Fitting a helical minibinder to a mycobacterial YbaB/EbfC protein

A binder for this site has to cover aliphatic and aromatic side chains spread over helices and loops, while accommodating the charged groups beside them. The target is a YbaB/EbfC family nucleoid-associated protein from Mycobacterium, and the binder is a 69-residue design with three helices.

Target sequence: MTDDEYVAAIEQGLRVTRARIAQFHAALQQAVELDPIGDLVRATLDADGYLSDLSIDPTALTGHTHTELEELITEVLRASNLRLREAAQEAIDRYFAKGSSSWQDLKALGEDW

Starting binder: SKIFLLRALFDYLVKEAKESPNKEKLKKIVDKLQKQIDEAEENDDEEKMEKLLEQVAKLVQFVVALNSQ

Predicted starting complex, target first:
Amino acid sequence: MTDDEYVAAIEQGLRVTRARIAQFHAALQQAVELDPIGDLVRATLDADGYLSDLSIDPTALTGHTHTELEELITEVLRASNLRLREAAQEAIDRYFAKGSSSWQDLKALGEDW
Amino acid sequence: SKIFLLRALFDYLVKEAKESPNKEKLKKIVDKLQKQIDEAEENDDEEKMEKLLEQVAKLVQFVVALNSQ
Repeated sequence: MTDDEYVAAIEQGLRVTRARIAQFHAALQQAVELDPIGDLVRATLDADGYLSDLSIDPTALTGHTHTELEELITEVLRASNLRLREAAQEAIDRYFAKGSSSWQDLKALGEDW
Repeated sequence: SKIFLLRALFDYLVKEAKESPNKEKLKKIVDKLQKQIDEAEENDDEEKMEKLLEQVAKLVQFVVALNSQ
């Protein structure tokens, strides 16, 4: 293998890695388009995991104690985060399941940080 | 911010590295990455987060391949 062929192989591996990251990110973007979790309290996360919307129906304010409402909000946020984490896990399993990089390539990347 | 993607991939890397024949060497790399990720998040350093995301993704691919053999 010539030096040019080695460099080309490394560059192709980086392009594959970047494509897999993009697929992973796109899968999370699709996951956040799912219907919000909850009924009277609803939450939406963005693909970066930040809360992008929190909706509280006015009837939740009159039908619950402060403690009950706090618990409901917490549960909705927890469930929303879990759903996104599970989507992330599934996407990683799908797009990274068959890595092919050599140990030498890994060392070269690690030494550049 | 890419921090969620980075943390999700890094958590995956940690789990795969523990099952690797090279876990002692990978642990040193993982510990270094943990510090760099924490630092990048603390400083809101998006350029560093992007670089780390690529490095962690490459490591995941390598370790998954290693554990498949």

All structures and binding outcomes here come from computation rather than experiment. Each trial mutates the template, meaning the best design so far, and is compared with it.

1. Q36T and Q55E leave predicted affinity about level. The binder's Gln36 in helix 2 grazes target Trp113, and its Gln55 in helix 3 grazes target Leu109 and Asp112. Neither replacement holds a lasting contact and the pose shifts, so these marginal contacts seem dispensable. The starting design remains the template.

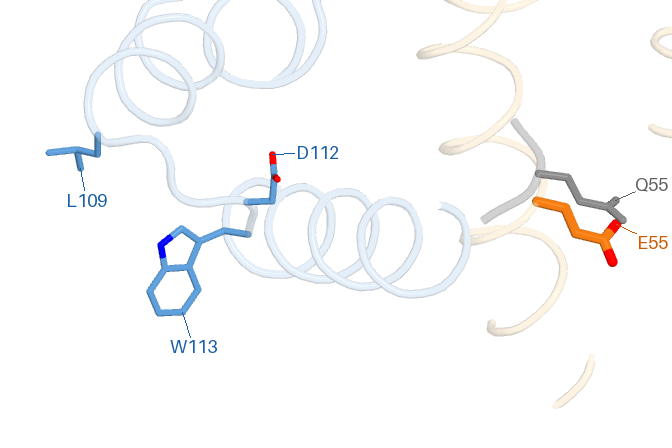
Q55E, with the old side chain in gray, the new one in orange, and target Leu109, Asp112 and Trp113 in blue. The close-ups each come from a single predicted structure, whose polar contacts are dashed; the text follows the consensus of the predictions, so the two can differ.

2. With I3V, predicted affinity hardly moves. Shortening this helix 1 side chain removes a faint contact with target Tyr50, which apparently contributes little. The template keeps Ile3.

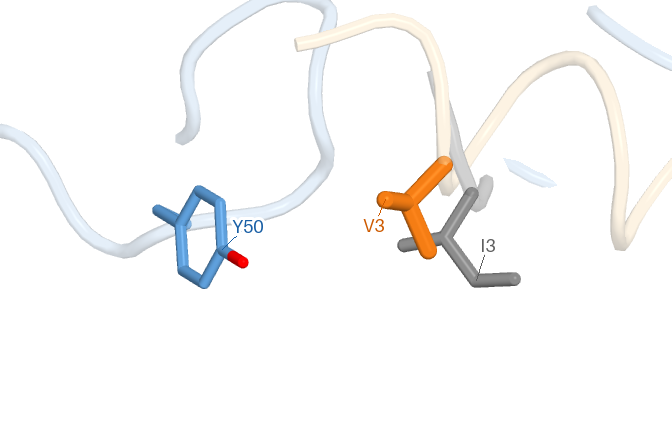
I3V beside target Tyr50.

3. F4M, K25L and A65F make predicted affinity fall sharply. In the template, Phe4 lies against target Leu28, Leu84 and their neighbors, Lys25 brushes target Trp103, and Ala65 meets target Gly99. The variant cannot be placed reliably and is dropped. Crowding at position 65 is plausible, but no mutation is tested alone.

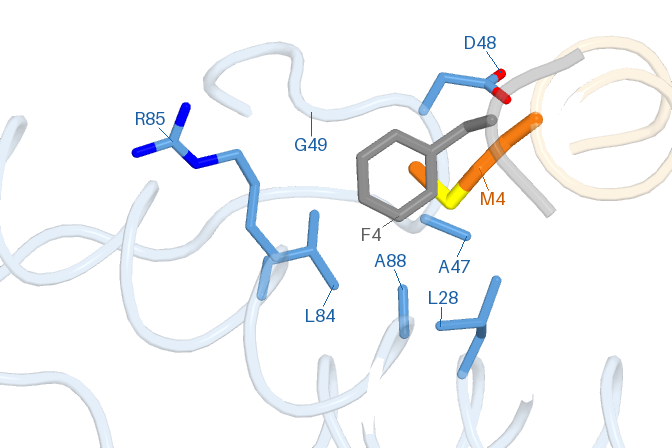
F4M among target Leu28, Asp48, Leu84 and Arg85.

4. After L5M, predicted affinity rises. In helix 1, methionine rests on the same target residues as leucine: Phe24, His25 and Leu28. The contacts do not explain the gain, though an unbranched, flexible chain may fit this patch more comfortably. Met5 enters the template.

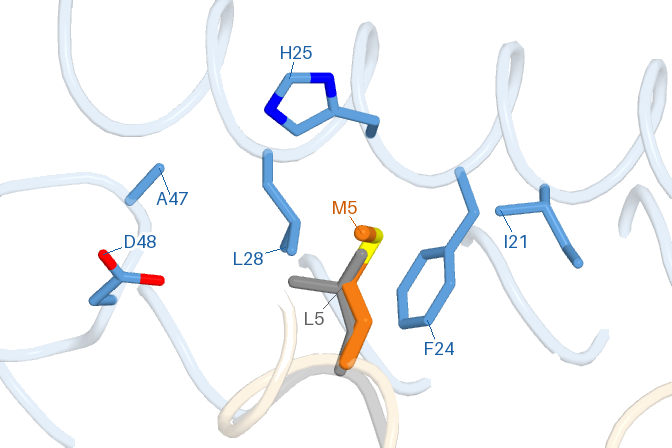
L5M with target Phe24, His25 and Leu28.

5. L53Y and E54Y bring a steep fall in predicted affinity. In helix 3, Tyr53 keeps leucine's contact with target Ile21 and adds a hydrogen bond to target His25. Tyr54 still touches target Arg18 but loses the salt bridge, while binder Phe4 leaves target Leu28. The adjacent rings may be too bulky to preserve the fit, and neither is kept.

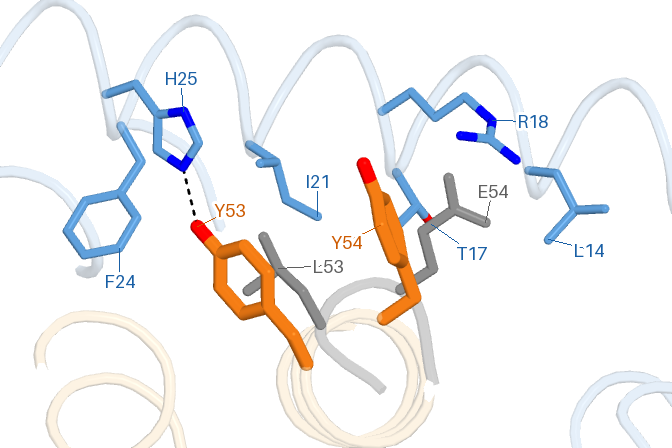
L53Y and E54Y near target Arg18, Ile21 and His25.

6. For S1G with K58N, predicted affinity holds steady. Binder residue 1 hydrogen-bonds to target Asp48 through its backbone, which glycine can also do. Binder Asn58 stays against target Thr17 and adds a hydrogen bond, without evident benefit. The template is unchanged.

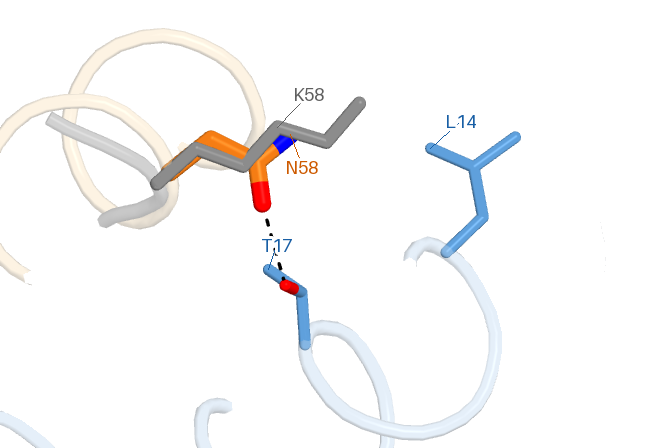
K58N beside target Leu14 and Thr17.

7. Combine A8M, L53W and F62M, and predicted affinity falls a long way. The template's Ala8 sits just within reach of target Phe24, Ala88 and Ile92. Its Leu53 covers target Ile21, and its Phe62 meets target Trp103 and Leu106. Enlarging positions 8 and 53 may overfill the interface, but there is no dependable pose to check. The variant is discarded.

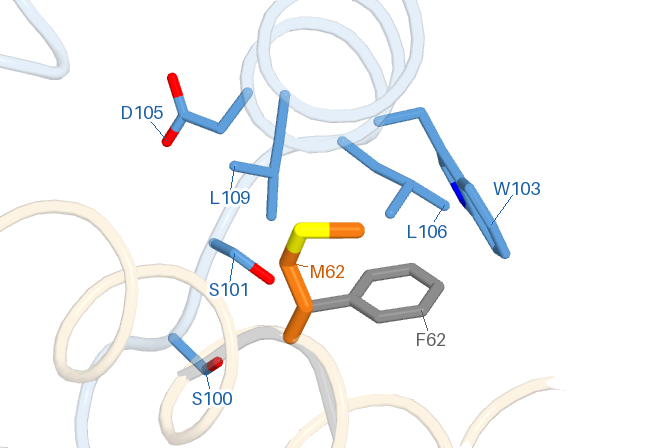
F62M laid onto the template's pose, near target Trp103, Leu106 and Leu109.

8. Q61Y and F62Y make little difference to predicted affinity. Binder Tyr61 keeps a hydrogen bond to target Arg20, trades the one to Thr17 for the target's Tyr95 backbone, and takes over Trp103 and Leu106. Binder residue 62 moves from that pair to target Gly110, and binder Tyr12 loses its hydrogen bond to target Asp93. Gains and losses may cancel, and the template stands.

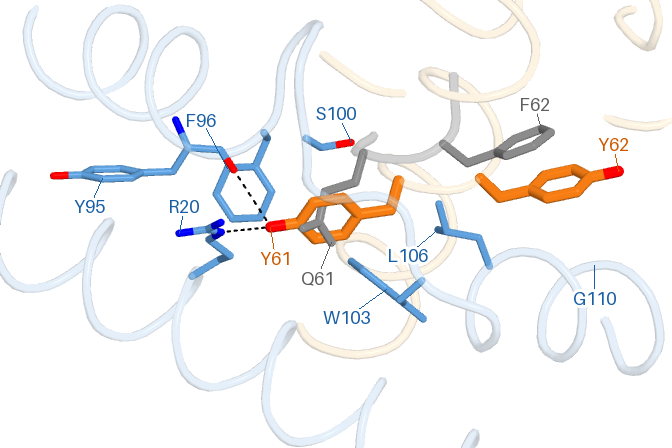
Q61Y and F62Y with target Arg20, Tyr95, Trp103, Leu106 and Gly110.

9. With L53M, E54D and A57D, predicted affinity falls heavily. No credible pose emerges, and the set is rejected. Template Ala57 lies against target Ile21 and Phe96, where burying a carboxylate would probably be costly. The other mutations could also disturb contacts with target Ile21 and Arg18.

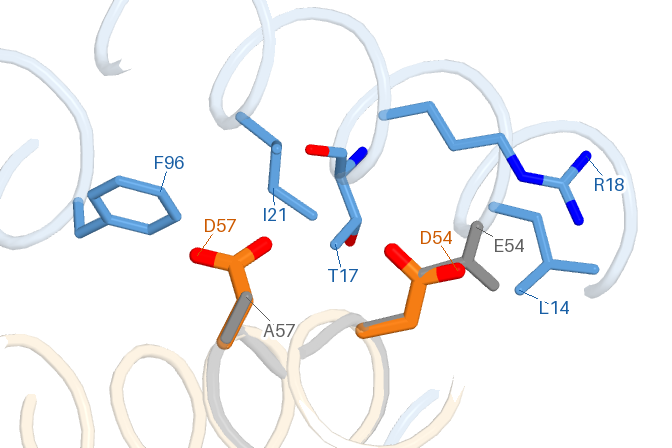
E54D and A57D laid onto the template's pose, near target Arg18, Ile21 and Phe96.

10. M5Q leaves predicted affinity much as it is. Glutamine covers target Phe24, His25 and Leu28 as methionine does, and adds a hydrogen bond to His25. Since it matches methionine, which outperforms leucine, a long unbranched shape may matter more here than hydrophobicity. Met5 stays in the template.

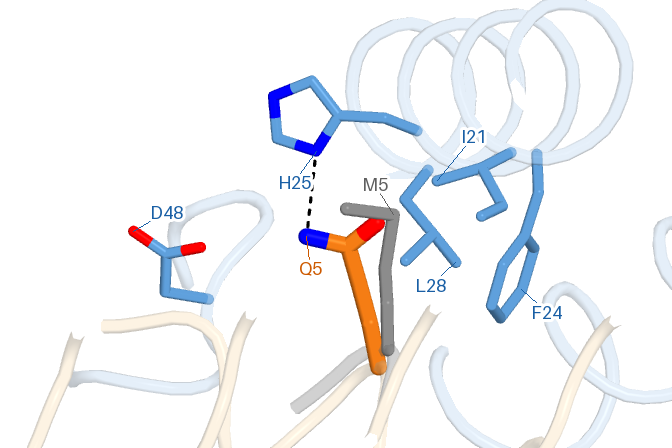
M5Q against target Phe24, His25 and Leu28.

11. When K58W joins Q61M, predicted affinity rises. Binder residue 58 turns from target Thr17 to Leu106. Met61 in the binder gives up glutamine's hydrogen bonds to target Thr17 and Arg20, and lies against Thr17 and Phe96. Elsewhere, binder Asn22 and Lys25 engage target Trp113. Covering nonpolar surface plausibly outweighs the lost hydrogen bonds, though the credit belongs to the pair. Both mutations carry forward.

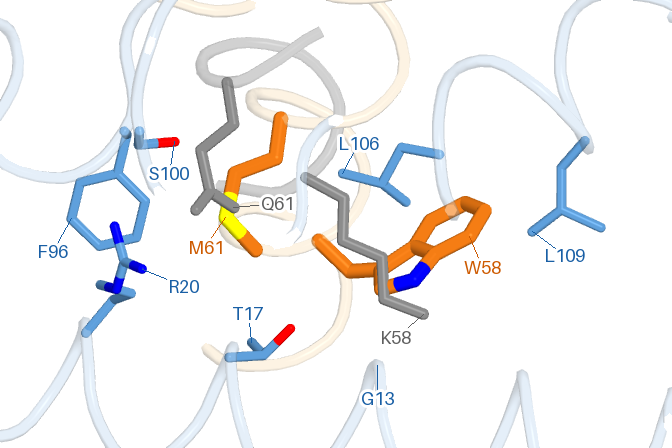
K58W and Q61M among target Thr17, Arg20, Phe96 and Leu106.

12. F4K, A8S and M61P produce a large fall in predicted affinity. With no trustworthy pose, the reasons are inferred. Lysine brings charge to a position facing target Leu28 and Leu84, serine adds polarity near target Phe24 and Ile92, and proline may disrupt helix 3 where it meets target Phe96. None is retained.

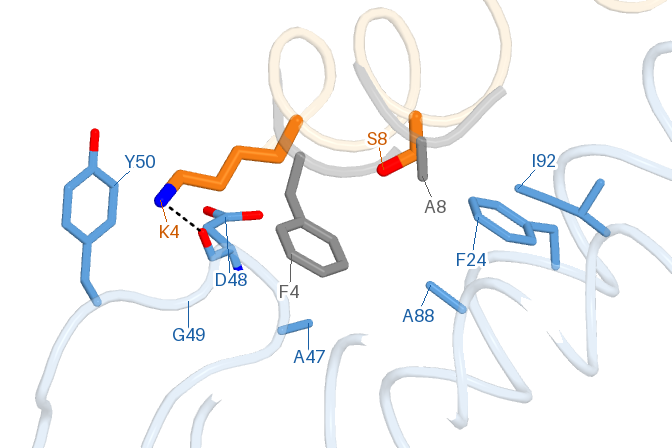
F4K and A8S near target Phe24, Asp48, Ala88 and Ile92.

13. With K2D, F4L and I29K, predicted affinity rises. Binder Leu4 keeps phenylalanine's contacts with target Leu28, Asp48 and Leu84, exchanging Ala88 for Ala47. Binder Asp2 still only skims target Asp48, and binder Lys29 lies on target Trp113 as isoleucine does. The binder's Ser1 gains a hydrogen bond to target Asp48, and its Ile3 settles against the same residue. The amino terminus may be better seated, but no single mutation can be credited. All three enter the template.

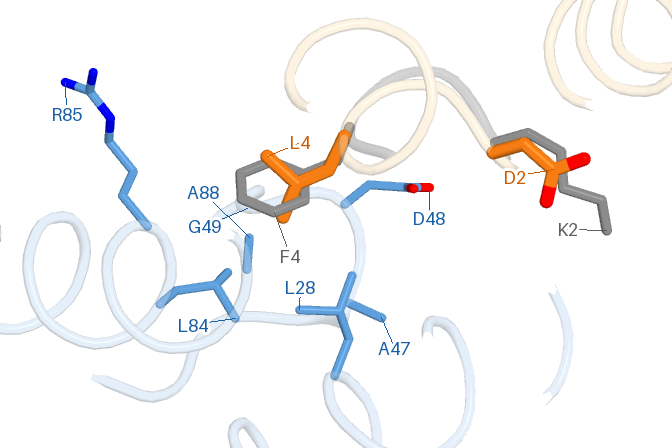
F4L and K2D with target Leu28, Ala47, Asp48 and Leu84.

14. E54L has no clear effect on predicted affinity. Leucine forfeits the salt bridge to target Arg18 but lies along that residue and target Leu14 and Thr17. Nonpolar contact apparently compensates, which suggests that the lost salt bridge alone does not explain trial 5. The template keeps Glu54.

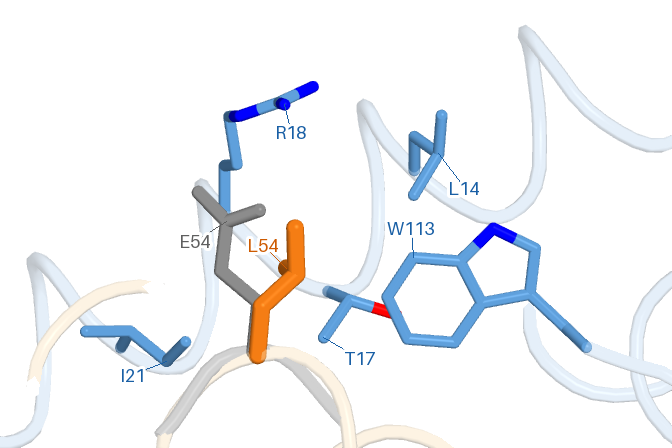
E54L beside target Leu14, Thr17, Arg18 and Ile21.

15. Under L9V and Y12F, predicted affinity falls markedly. Template Leu9 spans target Phe24, Ile92 and Phe96, and template Tyr12 also touches Ile92. Valine is shorter and less suited to a helix, so it may weaken this cluster. The variant's pose is uncertain, however, and the missing tyrosine hydroxyl could matter too. The pair is set aside.

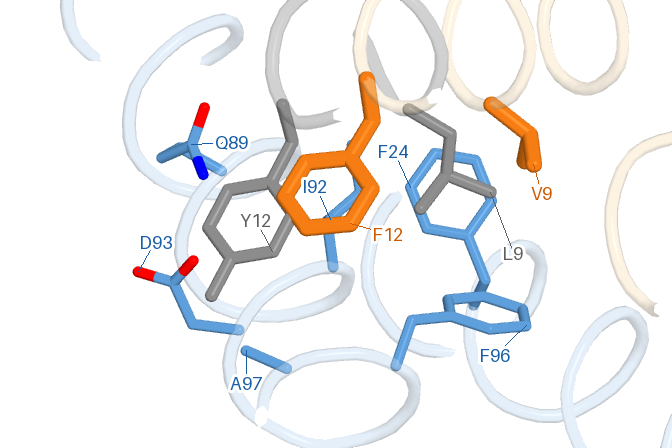
L9V and Y12F near target Phe24, Ile92, Asp93 and Phe96.

16. A8K and L53F cause predicted affinity to fall steeply. No convincing complex forms in the model. Lysine would put a long, charged chain beside target Phe24, Ala88 and Ile92, and phenylalanine would add bulk over target Ile21. Either could be responsible, and neither is adopted.

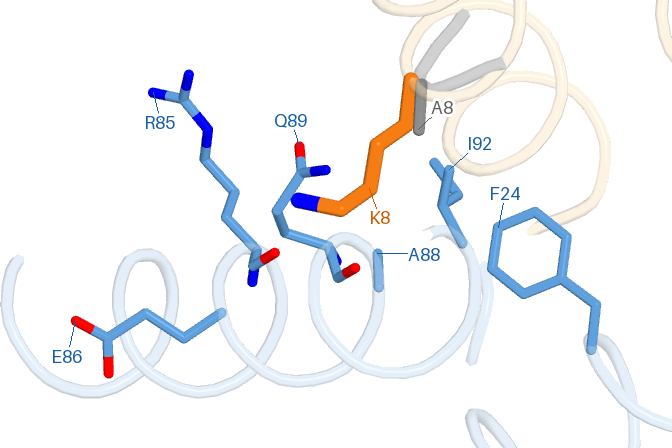
A8K laid onto the template's pose, near target Phe24, Ala88 and Ile92.

17. Given S1K and Q69F, predicted affinity falls far below the template's. Binder Ser1 hydrogen-bonds to target Asp48 through both backbone and side chain, whereas binder Gln69 has no persistent partner. Losing the serine hydroxyl is a possible cause, although glycine is tolerated in the earlier template, so lysine's bulk may also matter. The pose is too uncertain to decide, and the template stays.

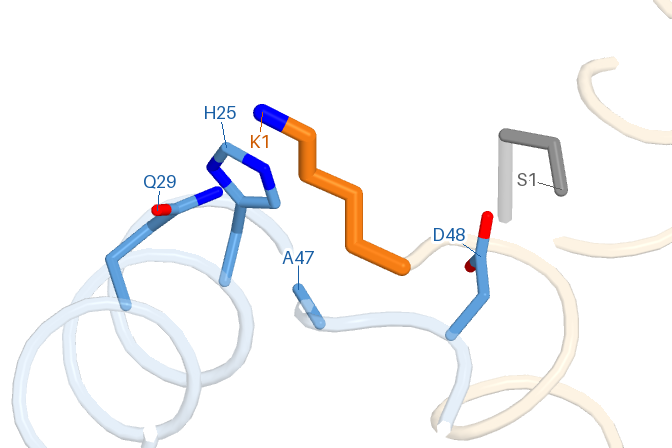
S1K laid onto the template's pose, near target His25, Gln29, Ala47 and Asp48.

The best design overall comes from trial 13 and carries K2D, F4L, L5M, I29K, K58W and Q61M. Its modelled interface is confident, and its predicted affinity is far above that of the starting design.

Final binder: SDILMLRALFDYLVKEAKESPNKEKLKKKVDKLQKQIDEAEENDDEEKMEKLLEQVAWLVMFVVALNSQ

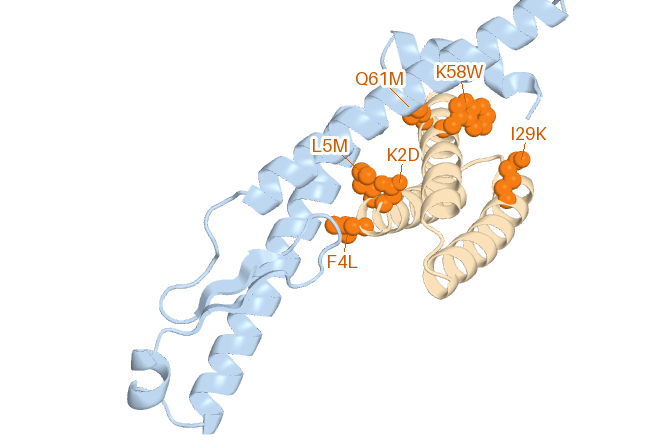
The final complex, with the target in pale blue, the binder in pale orange, and side chains that differ from the start as orange spheres.

The predictions favor a binder with closely fitted, mostly nonpolar side chains. On helix 1, that means leucine at position 4 against target Leu28 and Leu84, an unbranched methionine or glutamine at 5 over target Phe24 and His25, and leucine at 9 reaching target Ile92 and Phe96. On helix 3, they favor Leu53 and a small Ala57 over target Ile21, glutamate or leucine at 54 beside target Arg18, and Trp58 paired with Met61 around target Leu106 and Phe96. A small residue at position 1 hydrogen-bonds to target Asp48, while the binder's Lys25, Leu26 and Lys29 offer aliphatic surface to target Trp113.

The predictions disfavor combinations that put aromatic rings at 53, replace the binder's Ala8, shorten its Leu9, introduce proline at 61, or place charge at 1, 4 or 57, although none of these is tested alone. An added hydrogen bond does not by itself ensure higher predicted affinity, and fit appears to count for more on this target.